A binder for this site on a response regulator receiver protein from Bradyrhizobium faces a mixed chemical problem. Nonpolar side chains from a helix and a neighbouring loop lie beside small polar groups and a row of arginines, and any charge or hydroxyl that loses its water needs a new partner.

Target: MLADKSIYVVDDDPSFRRSMKRLLREHGYDTTLFDSAGALLQHEKFDQALCIVLDIDLAGQSGIDLRRQLAASGIAVPVIFVTGNNSEVCRSAAMTSGCAAYLNKPFKPSLLIASVEAVCGRGD

Starting design, an 88-residue minibinder: SAIAAARKFRRKAEEAGMYYDKEDDEVTHVPLTDEQMKELKKLLDEVLDAAEAEEYSMSEEEEAIFRRLFEENFWMFMVLQRIIRESQ

Predicted complex (target, then binder):
Amino acid sequence: MLADKSIYVVDDDPSFRRSMKRLLREHGYDTTLFDSAGALLQHEKFDQALCIVLDIDLAGQSGIDLRRQLAASGIAVPVIFVTGNNSEVCRSAAMTSGCAAYLNKPFKPSLLIASVEAVCGRGD
Amino acid sequence: SAIAAARKFRRKAEEAGMYYDKEDDEVTHVPLTDEQMKELKKLLDEVLDAAEAEEYSMSEEEEAIFRRLFEENFWMFMVLQRIIRESQ
Repeated sequence: MLADKSIYVVDDDPSFRRSMKRLLREHGYDTTLFDSAGALLQHEKFDQALCIVLDIDLAGQSGIDLRRQLAASGIAVPVIFVTGNNSEVCRSAAMTSGCAAYLNKPFKPSLLIASVEAVCGRGD
Repeated sequence: SAIAAARKFRRKAEEAGMYYDKEDDEVTHVPLTDEQMKELKKLLDEVLDAAEAEEYSMSEEEEAIFRRLFEENFWMFMVLQRIIRESQ
């Protein structure tokens, strides 16, 4: 059962998704990769998600709107936002939507790992 | 090897004017040409390909070295992603 759990990563760049998968694997986490908001919304097994690392800057879509849709569907999986957008408006909207962490790209890999560990309780 | 690929990516990124500032934990860069962006993207994919191919064959020491290099390069991957997105 625990071996079936993974970190969900939503980003439309295939190389970045592969890079994130490798980074998280080096720290002991499996990942499930999604290339769009639509792909994530069609997924039905959220009980297998430890957390969702969600790019706000999806092509033609807002990750914040996706977060709101997940909440409206009753999905309580913790969300960690990642974004290249420094604006306070974006940050405020993300925090209001409810998130476990908000990371500006480029971020330290150690900060992402610490954020993931805080939400899944593995700490170290 | 994956370590050699990661070192090559870093060297080519620096030759193109991308630098990691350890004091501020930031990558700085000059504008990249389309050809430089294509080359760096290809080299990134080569790092990932090599890492996947050697997944079960690295020694503990090699894995530690690669992990450090990959994490250092990860900053550059994020900056490269942004540059490519902005060029479209």

Every structure and every verdict on binding here comes from prediction, with nothing measured. Changes are always in the binder. Each mutant is made from the template, the best design so far, and replaces it only by outperforming it.

What does p.Asp49Ser + p.Ala51Glu do in the binder's second helix?

Result: Predicted affinity falls steeply. In the template, Asp49 forms a salt bridge with target Arg18, while Ala51 rests against target Arg22 and hydrogen-bonds to it through the backbone. The mutant cannot be placed reliably on the target, so its contacts are unknown.

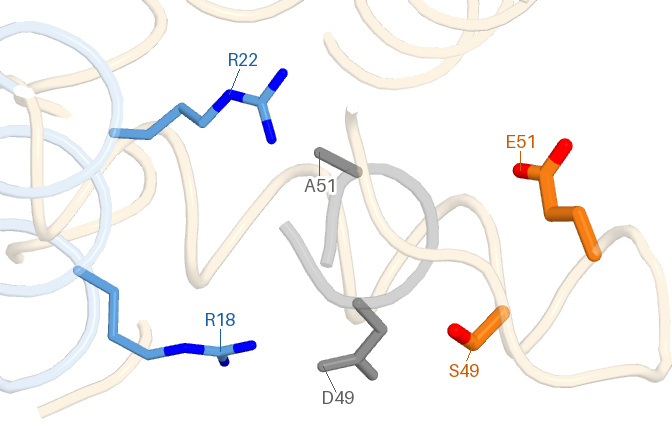
The changes p.Asp49Ser + p.Ala51Glu are overlaid on the template's pose near target Arg18 and Arg22, with old side chains gray, new ones orange and target residues blue. Only one of the repeated predictions is pictured each time, with dashes for its possible hydrogen bonds; some don't hold up in repeat predictions, and the text doesn't count them.

How does p.Phe66Tyr + p.Glu71Asp fare in the third helix?

Result: It underperforms badly in silico. Tyr66 lies against target Arg22 as the phenylalanine did. The shorter Asp71 keeps target Pro109 but loses Leu23 and the hydrogen bond to His27, so reduced reach may be the cause.

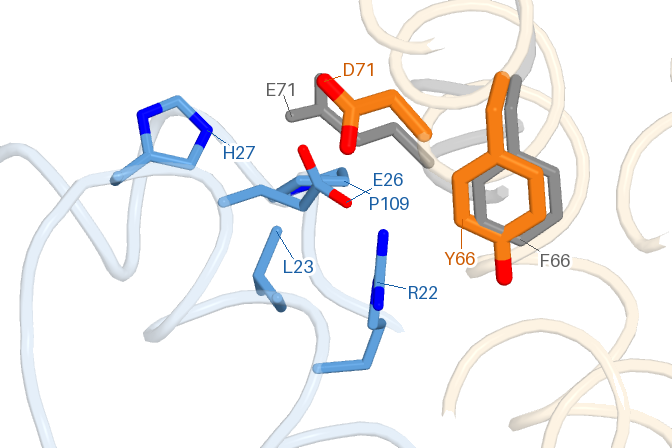
The changes p.Phe66Tyr + p.Glu71Asp appear with target Arg22, Leu23, His27 and Pro109.

What follows from p.Glu52Gln + p.Phe74Tyr, one change in each of those helices?

Result: Computed binding goes far down. Neutral Gln52 gives up a salt bridge to target Arg18. Tyr74 retains target Ser19, Leu23 and Pro109 but loses Phe16, Met20 and Phe107, suggesting that a hydroxyl fits this largely nonpolar pocket poorly.

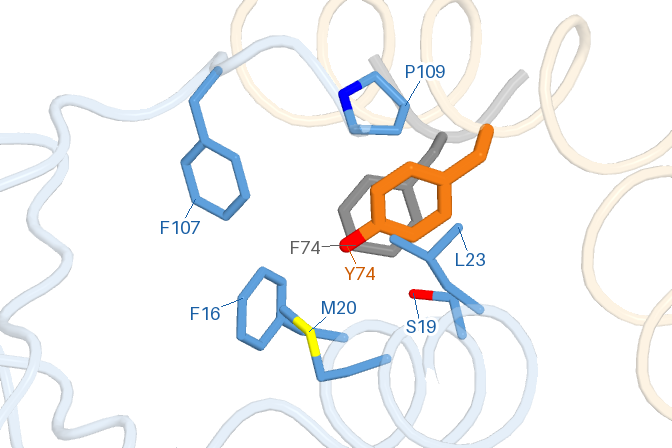
The change p.Phe74Tyr is shown among target Phe16, Met20, Leu23 and Phe107.

How does p.Ala51Asp + p.Trp75Gln compare with the template?

Result: It is expected to be a much weaker binder. The changes replace a methyl beside target Arg22 and a third-helix ring that covers the target loop from Pro106 to Pro109. No dependable model of the complex emerges to show which matters.

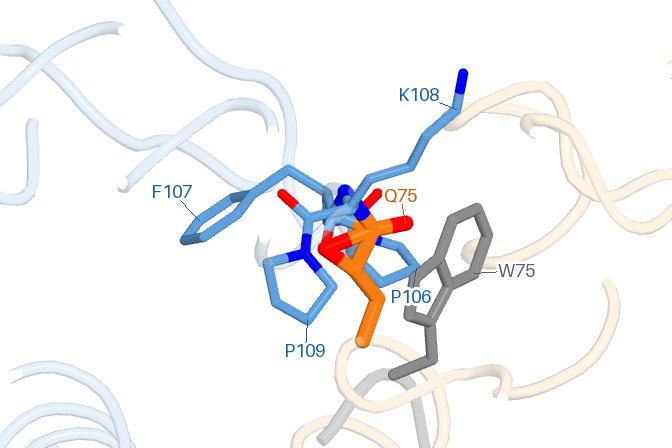
The change p.Trp75Gln is drawn beside target Pro106, Phe107, Lys108 and Pro109.

What happens with the second-helix neighbours p.Leu48Asp + p.Asp49Glu?

Result: Predicted affinity drops sharply. Leu48 packs against target Arg18, whereas Asp48 only grazes it, and Glu49 does not keep the salt bridge. Binder Asp45, Ala51 and Glu52 also lose polar bonds, as though an extra acid unsettles this already acidic helix face.

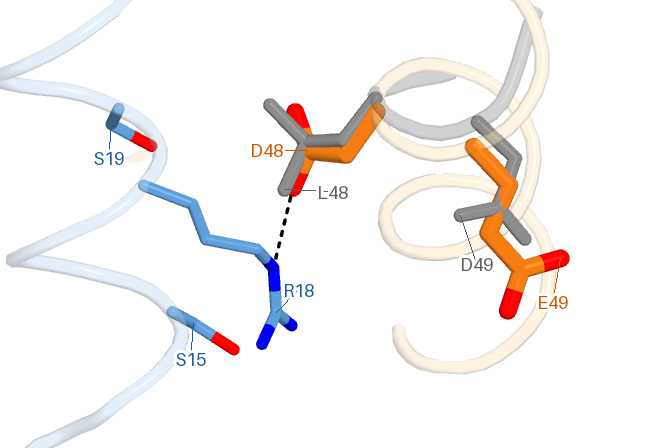
The changes p.Leu48Asp + p.Asp49Glu appear with target Ser15, Arg18 and Ser19.

What is the effect of p.Arg67Asn + p.Trp75Leu in the third helix?

Result: Computed binding goes up, and both changes enter the template. Asn67 stays against target Glu26 and adds a hydrogen bond to Arg22, which plausibly prefers an amide neighbour to another positive charge. Leu75 keeps the target's two loop prolines but releases Phe107 and Lys108. Elsewhere, binder Glu63 gains a salt bridge to target Arg25, while Ala51 loses its hold on Arg22. Neither change can be credited alone.

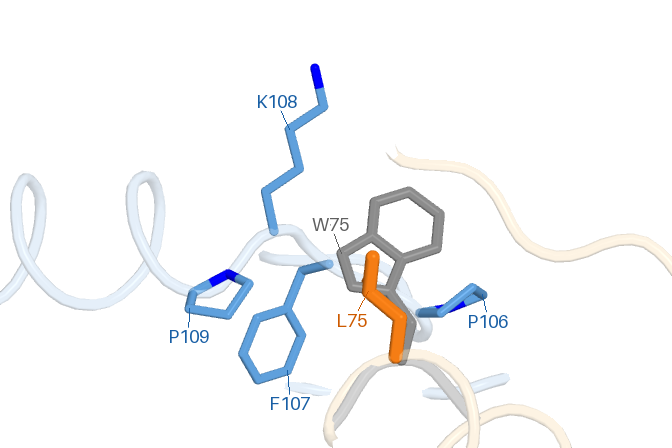
The change p.Trp75Leu is shown by the target loop from Pro106 to Pro109.

Where does p.Asp45Glu + p.Leu48Lys take the design?

Result: Predicted affinity falls a long way. In the template's second helix, Asp45 hydrogen-bonds to target Ser15, and Leu48 lies across Ser15, Arg18 and Ser19. Lysine might be repelled by that arginine, but the mutant's placement is too uncertain to tell.

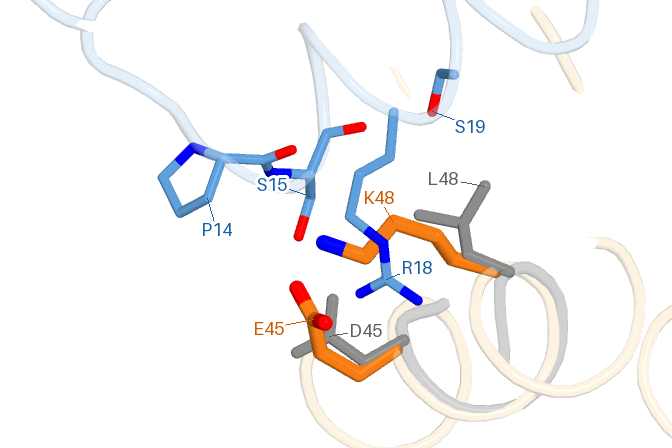
The changes p.Asp45Glu + p.Leu48Lys are overlaid on the template's pose near target Ser15, Arg18 and Ser19.

How does the third helix respond to p.Glu71Met + p.Met78Trp?

Result: The mutant underperforms by a wide margin in silico. Met71 removes a like-charge pairing with target Glu26, but also the hydrogen bond to His27. Trp78 meets the same target residues as methionine, Phe16 and Lys105 to Phe107, yet binder Phe74 loses touch with Phe107, perhaps through crowding.

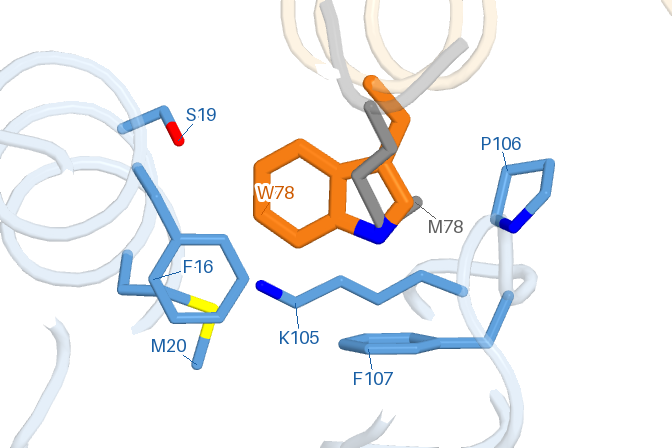
The change p.Met78Trp appears with target Phe16, Lys105, Pro106 and Phe107.

What comes of p.Leu44Trp + p.Leu75Gln?

Result: Predicted affinity rises, and this mutant becomes the template. In the second helix, Trp44 trades leucine's contact with target Ser15 for a hydrogen bond to Ser19, which a leucine side chain cannot offer. Gln75 keeps only target Pro109. Binder Phe77 and Arg82 now reach target Ser15 and Pro106, respectively, while Phe74 and Met78 shed some loop contacts. Since Gln75 is acceptable here, Asp51 becomes the likelier culprit in their earlier pairing, although the template differs.

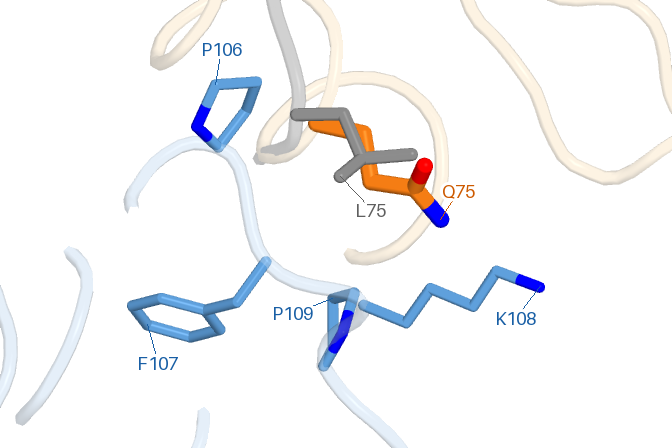
The change p.Leu75Gln is drawn alongside target Pro106 through Pro109.

What does p.Leu48Trp + p.Arg85Leu do?

Result: Computed binding goes down heavily. Compared with leucine, Trp48 leaves target Ser15, reaches Arg22 and adds hydrogen bonds to Arg18 and Ser19. However, binder Glu55 and Glu63 lose bonds to target Arg25, and Phe74 loses target Leu23, so the large ring may displace its surroundings. In the third helix, Arg85 only brushes target Gly84, and Leu85 has no lasting partner.

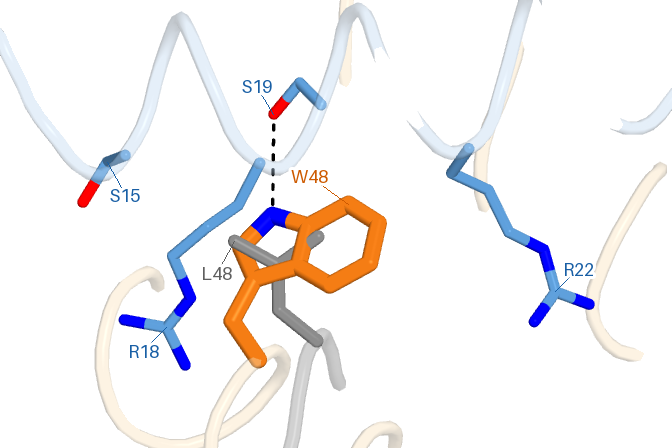
The change p.Leu48Trp is shown with target Ser15, Arg18, Ser19 and Arg22.

How does p.Asp45Tyr + p.Glu63Asp perform?

Result: Predicted affinity is about level, so the template stays. Tyr45 replaces the hydrogen bond to target Ser15 with packing, and binder Gln81 picks up a hydrogen bond to that serine, possibly compensating. In the third helix, the shorter Asp63 preserves the salt bridges to target Arg22 and Arg25.

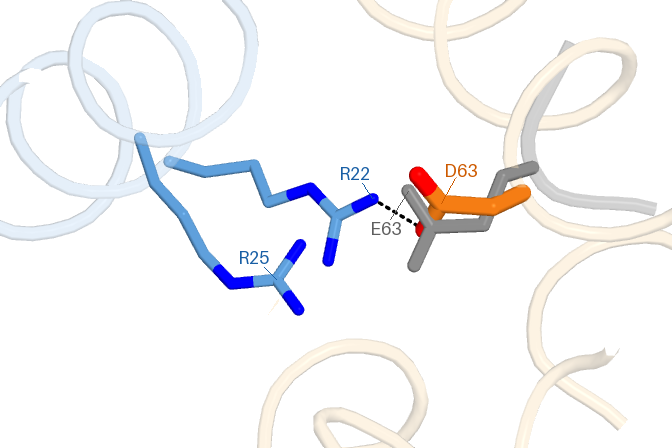
The change p.Glu63Asp appears beside target Arg22 and Arg25.

What happens to the design with p.Phe70Lys + p.Phe77Leu in the third helix?

Result: A far weaker binder is expected. Phe70 covers target Ser19, Arg22 and Leu23. Lys70 instead pairs with target Glu26 and puts a positive charge near Arg22, probably a poor exchange for the ring's packing. Leu77 still touches target Ser15, but binder Leu48 slips off both Ser15 and Ser19.

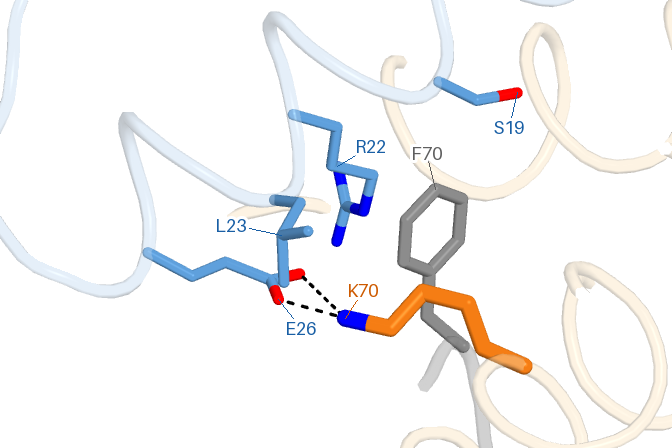
The change p.Phe70Lys is drawn among target Ser19, Arg22, Leu23 and Glu26.

What is the outcome of p.Asp49Glu + p.Gln81Leu?

Result: Computed binding is essentially unchanged, and neither change is kept. Glu49 gives up the salt bridge to target Arg18, and Leu81, late in the third helix, forfeits the hydrogen bond to target Asp13. Both bonds seem dispensable here, which points to Asp48 as the larger problem in the earlier Glu49 mutant.

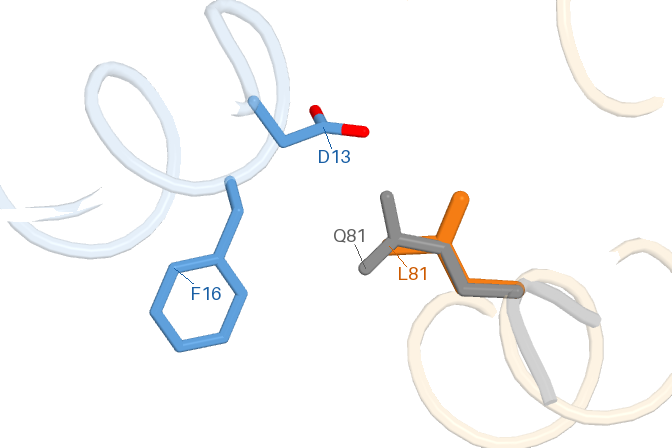
The change p.Gln81Leu is shown near target Asp13 and Phe16.

How do two tyrosines, p.Ala51Tyr + p.Gln81Tyr, fare?

Result: The mutant underperforms in silico. Tyr51 leans on target Arg22, which the template's alanine scarcely reaches, and Tyr81 packs against target Asp13 in place of a hydrogen bond. Binder Leu48 loses target Ser19 and Glu55 its backbone bond to target Arg25, hinting that the added bulk shifts the fit.

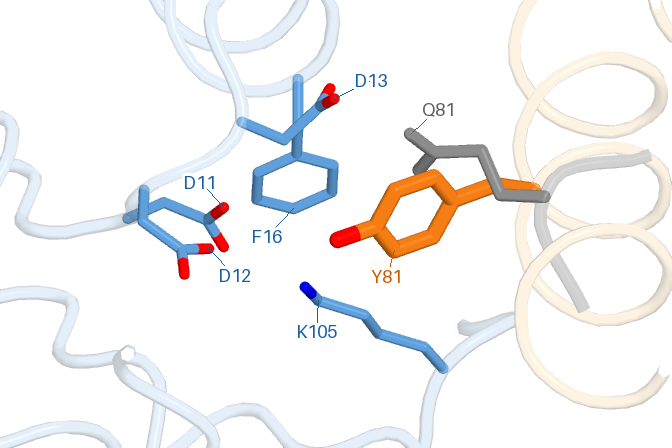
The change p.Gln81Tyr appears with target Asp12, Asp13, Phe16 and Lys105.

What does p.Gln75Ile + p.Arg82Met do opposite the target loop?

Result: Predicted affinity holds roughly steady, leaving the template in place. Ile75 touches target Pro109 as glutamine does, and position 82 moves from target Pro106 to Lys105. Binder Phe74, Phe77 and Met78 all gain packing, and the contacts do not explain why this brings no benefit.

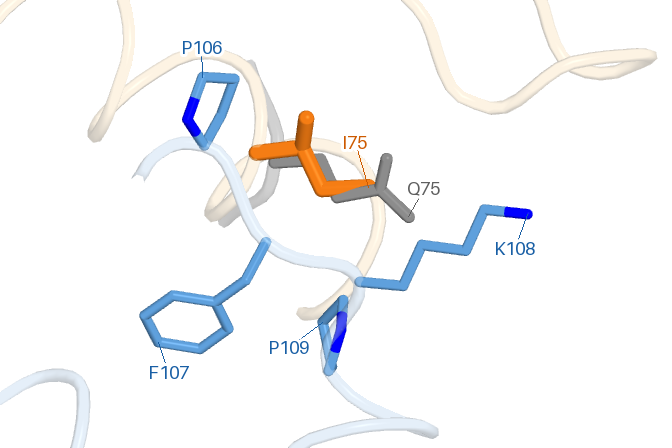
The change p.Gln75Ile is drawn next to target Pro106 through Pro109.

How does p.Phe70Ile + p.Arg82Tyr compare?

Result: Computed binding goes down steeply. Ile70 loses the ring's packing against target Ser19 and Leu23 and hardly reaches Arg22, while Tyr82 lets go of target Pro106. Nonpolar character alone seems insufficient at position 70, though either change could contribute.

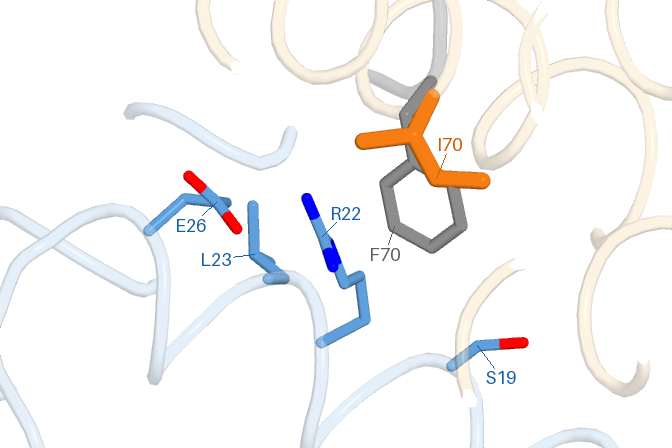
The change p.Phe70Ile is shown with target Ser19, Arg22, Leu23 and Glu26.

The best design overall carries p.Leu44Trp + p.Arg67Asn + p.Trp75Gln. It far outperforms the start in silico, and its interface is predicted with confidence.

Final design: SAIAAARKFRRKAEEAGMYYDKEDDEVTHVPLTDEQMKELKKLWDEVLDAAEAEEYSMSEEEEAIFNRLFEENFQMFMVLQRIIRESQ

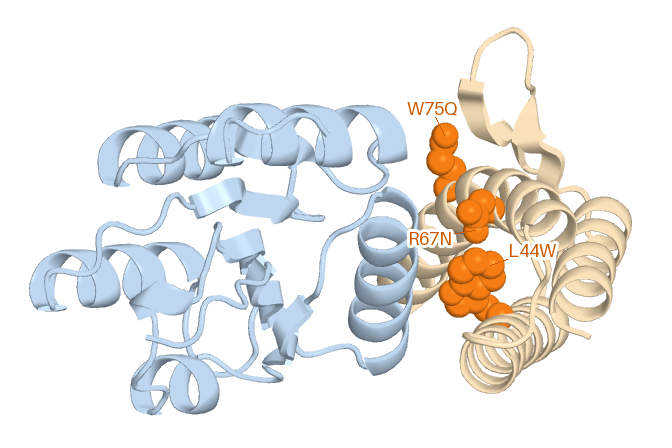
The whole complex shows the target in pale blue and the binder in pale orange, with p.Leu44Trp + p.Arg67Asn + p.Trp75Gln as orange spheres.

Because the changes come in pairs, the needs of single positions are inferences. The predictions favor a nonpolar centre on the binder: Phe70 and Phe74 over the target helix around Ser19 and Leu23, flexible Met78 between target Phe16 and the loop, and medium-sized Leu48 against target Arg18. Around it, they favor binder acids at 52, 55 and 63 facing the target's arginines, and a Glu71 long enough to reach target His27. They also favor neutral hydrogen-bonding partners, Trp44 for target Ser19 and Asn67 for target Arg22.

Binder position 75 accepts glutamine, leucine or isoleucine, and 63 takes either acid. The predictions disfavor charge or a bulky ring at 48, acids or bulk at 51, loss of the ring at 70, a hydroxyl at 74 and tryptophan at 78. Above all, they argue against adding a local contact at the cost of the central packing.